# A nanobody against a USP8_dimer domain-containing protein

The target was a USP8_dimer domain-containing protein from Panagrellus redivivus.

Target sequence, possibly a single domain: MPLIKVCQSLDSLYNIAMAYLTEKDIEKAFGYFLRFVDAVVEQLPKHPNYSSITPEYNDKLCRRTIHAISTAEKLKTEIFKSYCS

Starting nanobody, numbered sequentially along the chain: QVQLVESGGGLVQAEGSLRLSCLVSGDVKNVLFMGWYRQAPGKQREFVARIFRFSLVLYADSVRGRFTISKDNSKKTLYLQMGSLQPEDTAVYYCRLQTRKAYWGQGTQVTVSS

Structure prediction before any mutation:
Amino acid sequence: MPLIKVCQSLDSLYNIAMAYLTEKDIEKAFGYFLRFVDAVVEQLPKHPNYSSITPEYNDKLCRRTIHAISTAEKLKTEIFKSYCS
Amino acid sequence: QVQLVESGGGLVQAEGSLRLSCLVSGDVKNVLFMGWYRQAPGKQREFVARIFRFSLVLYADSVRGRFTISKDNSKKTLYLQMGSLQPEDTAVYYCRLQTRKAYWGQGTQVTVSS
């Protein structure tokens, strides 16, 4: 799979997570944010052309990864509260 | 300069327990997560457990319910409490610290005999 297609898939995954967050489907948003993080930190670095990622796109991935992690942690708390209500 | 040193591995009987430690030395900024990985002979290194900045934790399915990841920021140490160990858990266990760059330890051997 070409690197550009992998990057497009990462962008889609993040956008899906954001869409579920906007719709207040917190369980699906949580799942998709974690899948995005895994893809960026585990799967992408294994790509043969990983070193060809531009510094600009890498900065975007870093910002989105930080946001995804932070948001997933907040969503976990909200999911836990909904079970204990 | 960041260094990770794992300890706590060894030989243990099936159904036994071990606690791995990973001491972080050096000045580390902007940590995204820390984690444990393992590599059995002839296999690819695989994810075991991950702990994020505010203590969200994730586990591989094969270890869920048996292993617990935790950290002590005051001691700059990551832990993996491993219970109900099986021969399939035999591997070299590696500590990972993730910033923009991944840092890895040299590994500690865990061997589970039947």

All structures and binding effects described here were computed, not measured.

1. The replacement L56->Q changed a leucine in the binder's CDR2 loop that lay against target F30, E73 and K76. It was expected to enhance affinity and was carried forward. Q56 touched target F30 and L34 and hydrogen-bonded to K76, suggesting that an amide suited this partly polar site. Elsewhere, binder R53 engaged target S70 and E73, and binder F47 met target E42, while binder F54, L58 and R96 gave up some contact. The benefit may therefore have involved a wider adjustment.

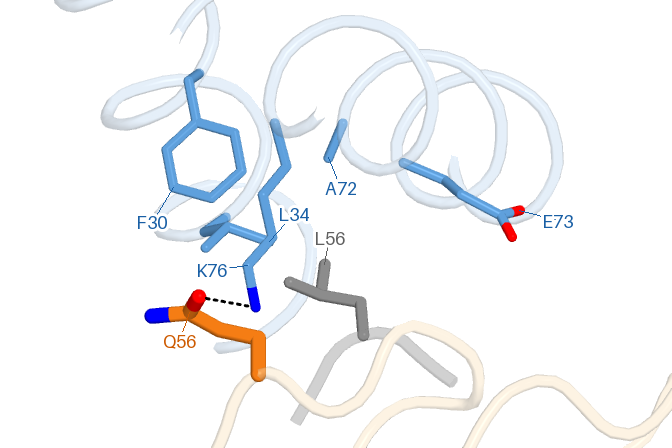
L56->Q, with the old side chain in gray, the new one in orange and target F30, L34, A72, E73 and K76 in blue. In every panel, a dashed line is a polar contact in that particular model; some don't hold up in repeat predictions, and the text doesn't count them.

2. This design combined F52->L and S55->T in CDR2. F52 rested on target L34, V37 and I69, whereas S55 only grazed target K76. The pair was expected to reduce affinity greatly relative to the best design so far. No reliable binding arrangement emerged. Leucine may have covered the hydrophobic patch less fully than a ring, or branched threonine may have strained the loop, but their effects could not be separated.

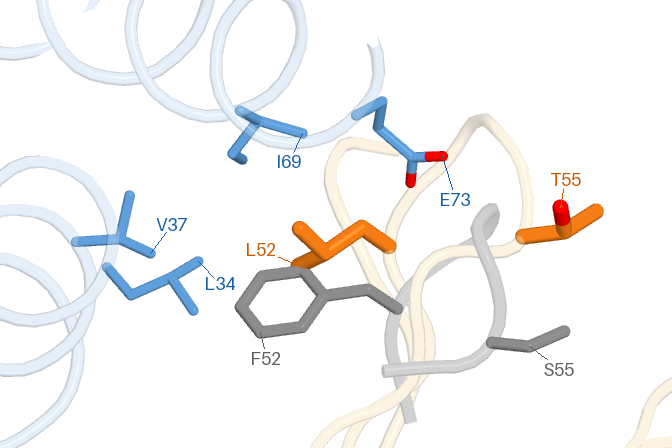
F52->L and S55->T beside target L34, V37, I69 and E73.

3. F54->G removed a CDR2 ring that contacted target F30, A72, E73 and K76, at a position whose backbone also hydrogen-bonded to K76. A large reduction in affinity was expected, and the binder could not be placed with confidence. Glycine probably left this stretch of helical surface uncovered and made the loop more flexible.

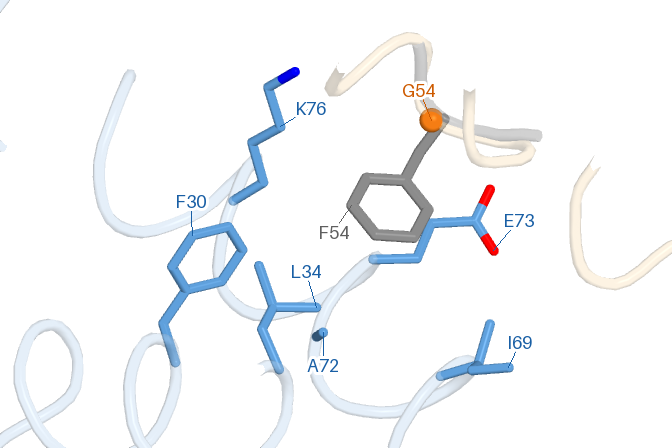
F54->G laid onto the earlier design's pose, with target F30, L34, I69, A72, E73 and K76.

4. F52->Y added a hydroxyl to the CDR2 ring seated on target L34, V37 and I69. The design was expected to reduce affinity sharply and gave no dependable model of the complex. With the surrounding loops as they then stood, the hydroxyl may have been difficult to accommodate.

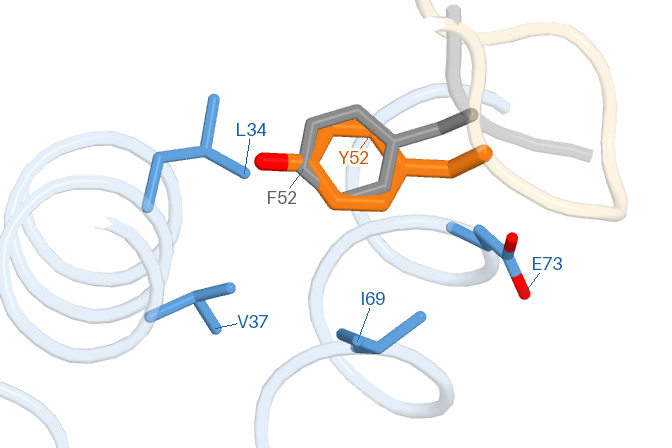
F52->Y near target L34, V37, I69 and E73.

5. R50->K and Q56->V were made together in CDR2. R50 formed salt bridges with target D38 and E42, and Q56 touched target F30 and L34 while hydrogen-bonding to K76. Affinity was expected to be much reduced, and the binding geometry was uncertain. Lysine kept the charge but lacked arginine's broad guanidinium group, and valine had no side-chain hydrogen bond to offer. Either difference could have mattered.

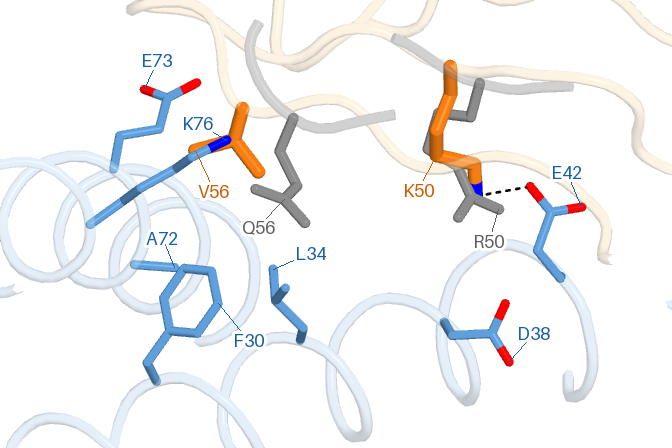
R50->K and Q56->V with target residues including F30, L34, D38, E42 and K76.

6. F33->M in CDR1 accompanied F54->G in CDR2. F33 lay on target V41, and F54 on target F30, A72, E73 and K76. Together they were expected to reduce affinity severely, and no convincing complex was obtained. Because F54->G had been damaging alone, this design revealed little about methionine at binder position 33.

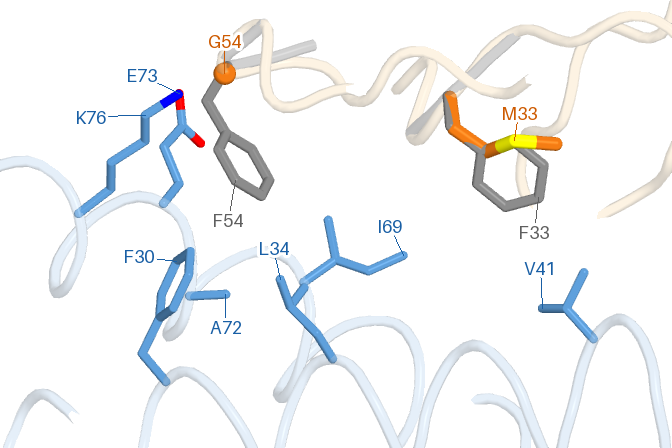
F33->M and F54->G laid onto the earlier design's pose, with target residues including F30, V41, A72, E73 and K76.

7. L32->F enlarged a CDR1 side chain that touched target I69. This was expected to reduce affinity considerably, and the binder's placement was unresolved. A rigid ring may have fitted the helical surface less well than leucine did.

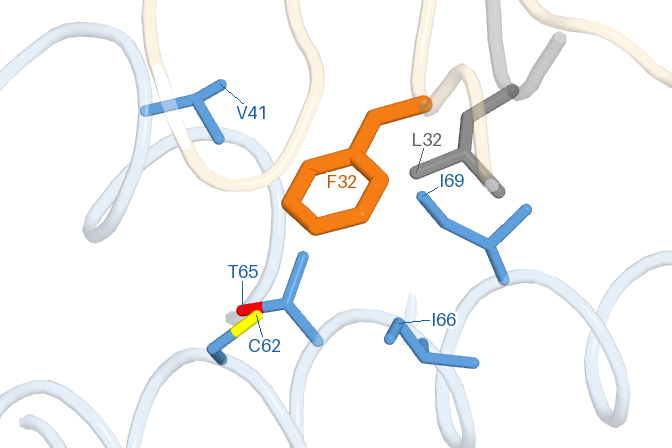
L32->F among target V41, C62, T65, I66 and I69.

8. This design paired V31->M in CDR1 with S55->G in CDR2. V31 had no persistent contact with the target, and S55 only brushed target K76. The pair was expected to enhance affinity, and both joined Q56 in the best design so far. M31 and G55 made no more contact than their predecessors, but binder F54 reached target I69 and lost its backbone hydrogen bond to target K76. An indirect effect on loop shape seemed plausible, although neither replacement could be credited alone.

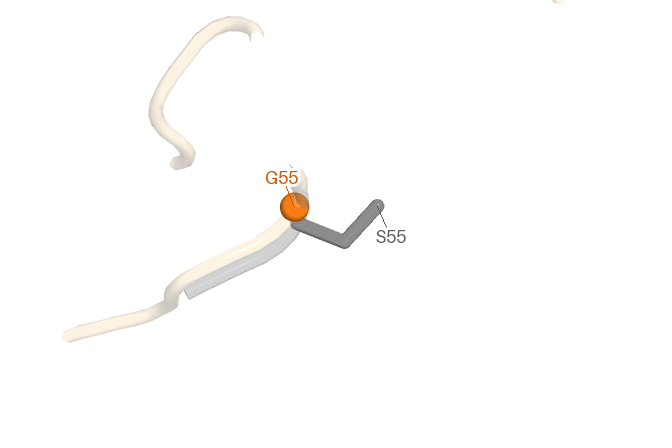
S55->G, with no target residue close enough to be drawn.

9. L32->F was made in the binder carrying M31 and G55, where the CDR1 leucine touched target I66 and I69. The expectation was again of greatly reduced affinity, with no trustworthy pose. The neighbouring methionine and the altered CDR2 had apparently not made the site suitable for a ring.

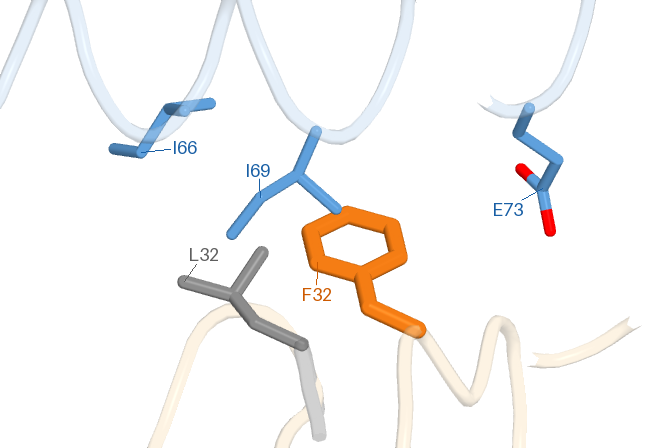
L32->F beside target I66, I69 and E73.

10. R50->Y and F54->Y placed tyrosines in CDR2. R50 had paired with target D38 and E42, and F54 had covered target F30, I69, A72, E73 and K76. The design was expected to reduce affinity markedly. The binder adopted a different pose, with Y50 on target I66 and Y54 on target V41 and P45. Losing the salt bridges may have released the original orientation, though a contribution from Y54 could not be excluded.

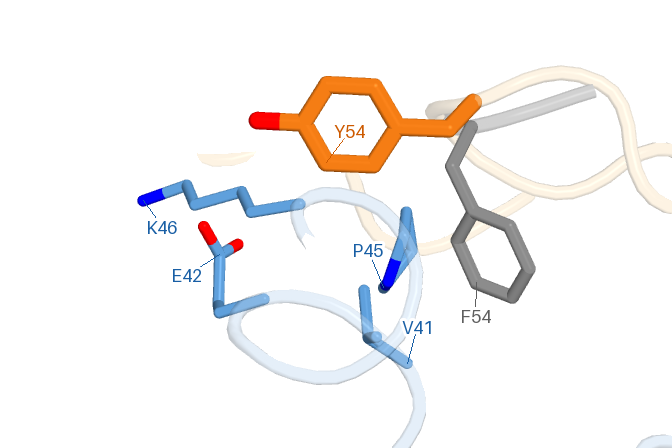
F54->Y, with the old binder laid onto the new pose near target V41, E42, P45 and K46.

11. R53->I in CDR2 was combined with A102->E in CDR3. R53 hydrogen-bonded to target S70 and formed a salt bridge with target E73, while A102 made no lasting contact. A steep reduction in affinity was expected, and no clear binding mode emerged. Isoleucine could not reproduce those polar bonds, and both replacements made the binder more negative, which may have been unfavorable against an acidic site.

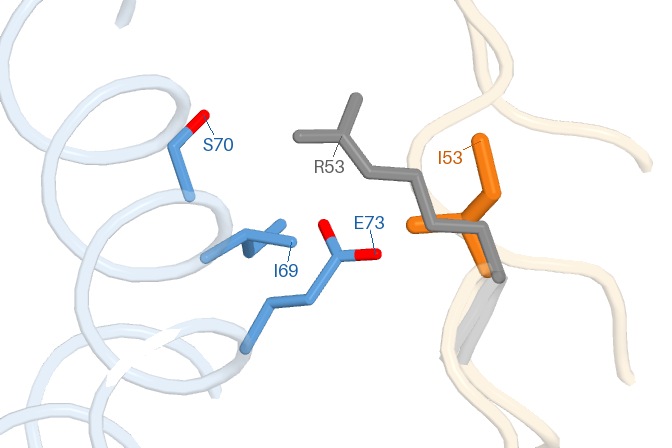
R53->I laid onto the earlier design's pose, with target I69, S70 and E73.

12. F52->Y was introduced with M31 and G55 present, at the CDR2 position still resting on target L34, V37 and I69. Here it was expected to enhance affinity, and the result became the best design so far. Y52 touched the same residues and showed no new hydrogen bond to the target, so the contacts did not explain the gain. The contrast with design 4 suggested that M31, G55 or both had changed how the hydroxyl was accommodated.

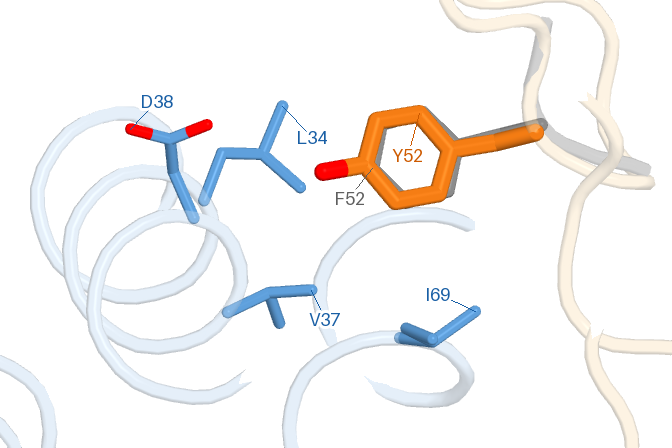
F52->Y near target L34, V37, D38 and I69.

13. R53->K exchanged one positive side chain for another where CDR2 bonded to target S70 and E73. The replacement was expected to reduce affinity strongly, and it left the complex poorly defined. Charge alone seemed insufficient, perhaps because arginine's longer, forked side chain could reach the serine and glutamate at once.

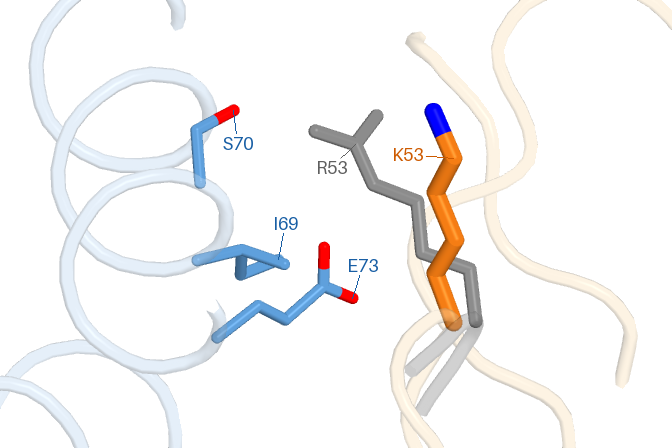
R53->K beside target I69, S70 and E73.

14. Y52->K replaced the CDR2 ring lying on target L34, V37 and I69 with a flexible, charged chain. Greatly reduced affinity was expected, and the new contacts could not be assigned reliably. Lysine probably sacrificed the ring's broad packing surface while bringing a charge to a nonpolar patch.

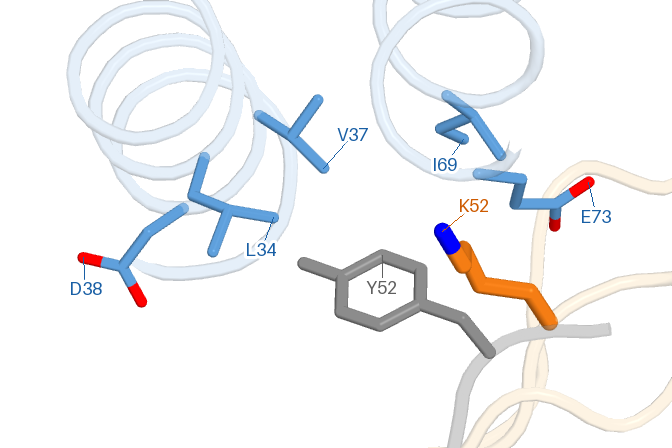
Y52->K among target L34, V37, D38, I69 and E73.

15. L32->F was made in the binder carrying Y52, with the CDR1 leucine still against target I66 and I69. It was expected to reduce affinity by a wide margin. F32 retained those partners, but binder F54 lost contact with target I69. The larger ring may have disturbed the way CDR1 and CDR2 shared that residue.

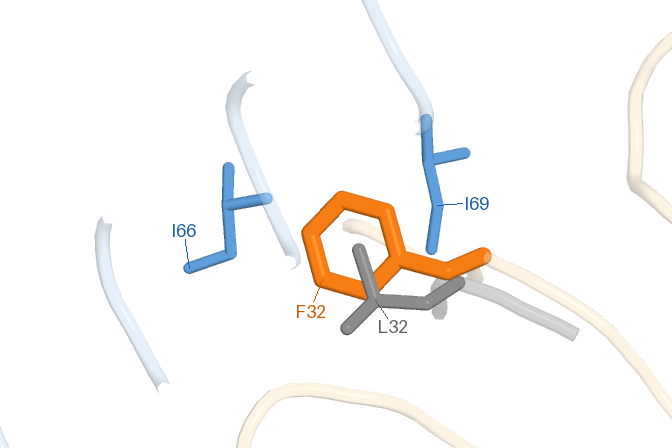
L32->F next to target I66 and I69.

16. L32->V shortened the same CDR1 side chain at target I66 and I69. This too was expected to reduce affinity greatly. V32 touched target T65 and I69, while binder Y52 lost target V37 and binder F47 lost target E42. Added contacts from binder R50, F54 and R96 apparently did not compensate. With both larger and smaller residues disfavored, leucine's particular reach and shape seemed to matter.

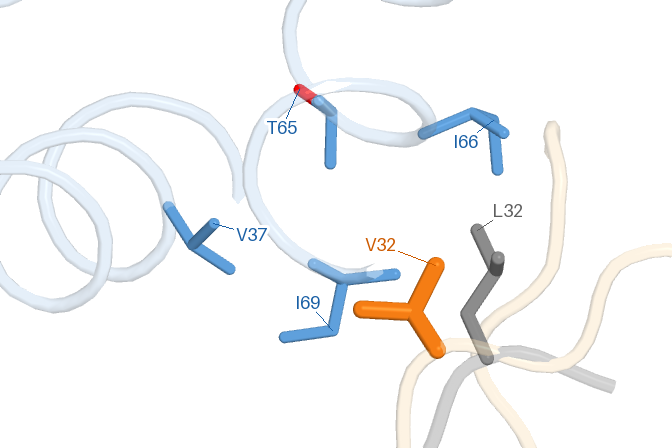
L32->V with target V37, T65, I66 and I69.

17. F54->I and L58->R were combined in CDR2. F54 spread across target F30, I69, A72, E73 and K76, whereas L58 scarcely reached target D38. The expected effect was a large reduction in affinity, with no well-defined pose. Loss of the ring was a plausible cause, consistent with design 3, but the arginine's own effect remained unknown.

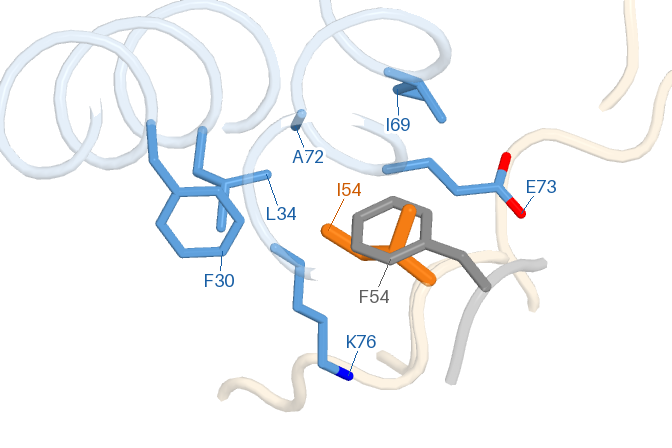
F54->I near target F30, L34, I69, A72, E73 and K76.

18. R50->Y alone replaced the CDR2 arginine that bridged target D38 and E42. It was expected to reduce affinity drastically, and the binder found no reliable placement. This replacement was thus harmful even without the F54->Y of design 10, probably because a neutral ring could not complement the acidic patch.

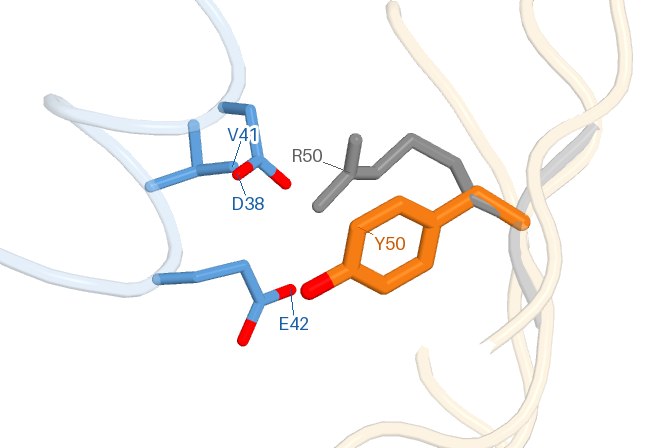
R50->Y laid onto the earlier design's pose, with target D38, V41 and E42.

The best design overall was design 12, which carried V31->M, F52->Y, S55->G and L56->Q. Its interface was modelled with confidence, and its replacements together were expected to enhance affinity greatly over the starting nanobody.

Final sequence: QVQLVESGGGLVQAEGSLRLSCLVSGDVKNMLFMGWYRQAPGKQREFVARIYRFGQVLYADSVRGRFTISKDNSKKTLYLQMGSLQPEDTAVYYCRLQTRKAYWGQGTQVTVSS

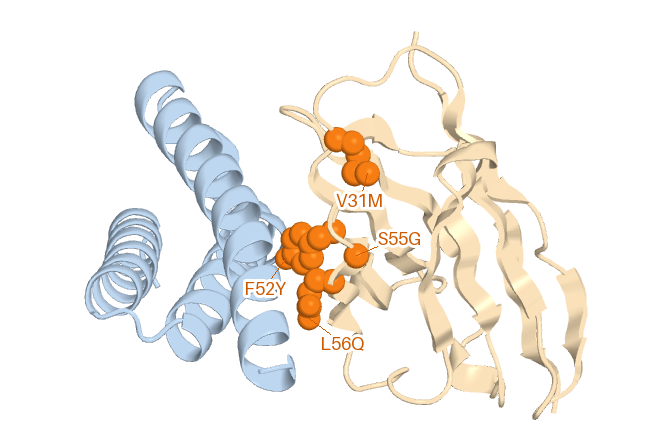
The whole final complex, with the target in pale blue, the binder in pale orange and side chains that differ from the start as orange spheres.

Against this target, the predictions favored a binder that combined closely fitted hydrophobic packing with arginines facing acidic residues. CDR2 carried much of the interface. Binder position 52 preferred an aromatic ring over target L34, V37 and I69, with tyrosine favored only once M31 and G55 were present. Position 54 preferred phenylalanine across target F30, I69, A72, E73 and K76, and position 56 did better with glutamine, which bonded to target K76, than with leucine. Binder R50 matched target D38 and E42, and binder R53 matched target S70 and E73. In CDR1, position 32 favored leucine against target I66 and I69.

Other modelled contacts were never tested in isolation: binder F33 with target V41, binder Y37, F47 and R96 with target E42, and binder R100 with target D59 and C62. The predictions argued against resizing binder L32, removing the rings at 52 or 54, or replacing R50 or R53, even with lysine in the case of R53. They also favored revisiting a rejected replacement after the loops around it had changed.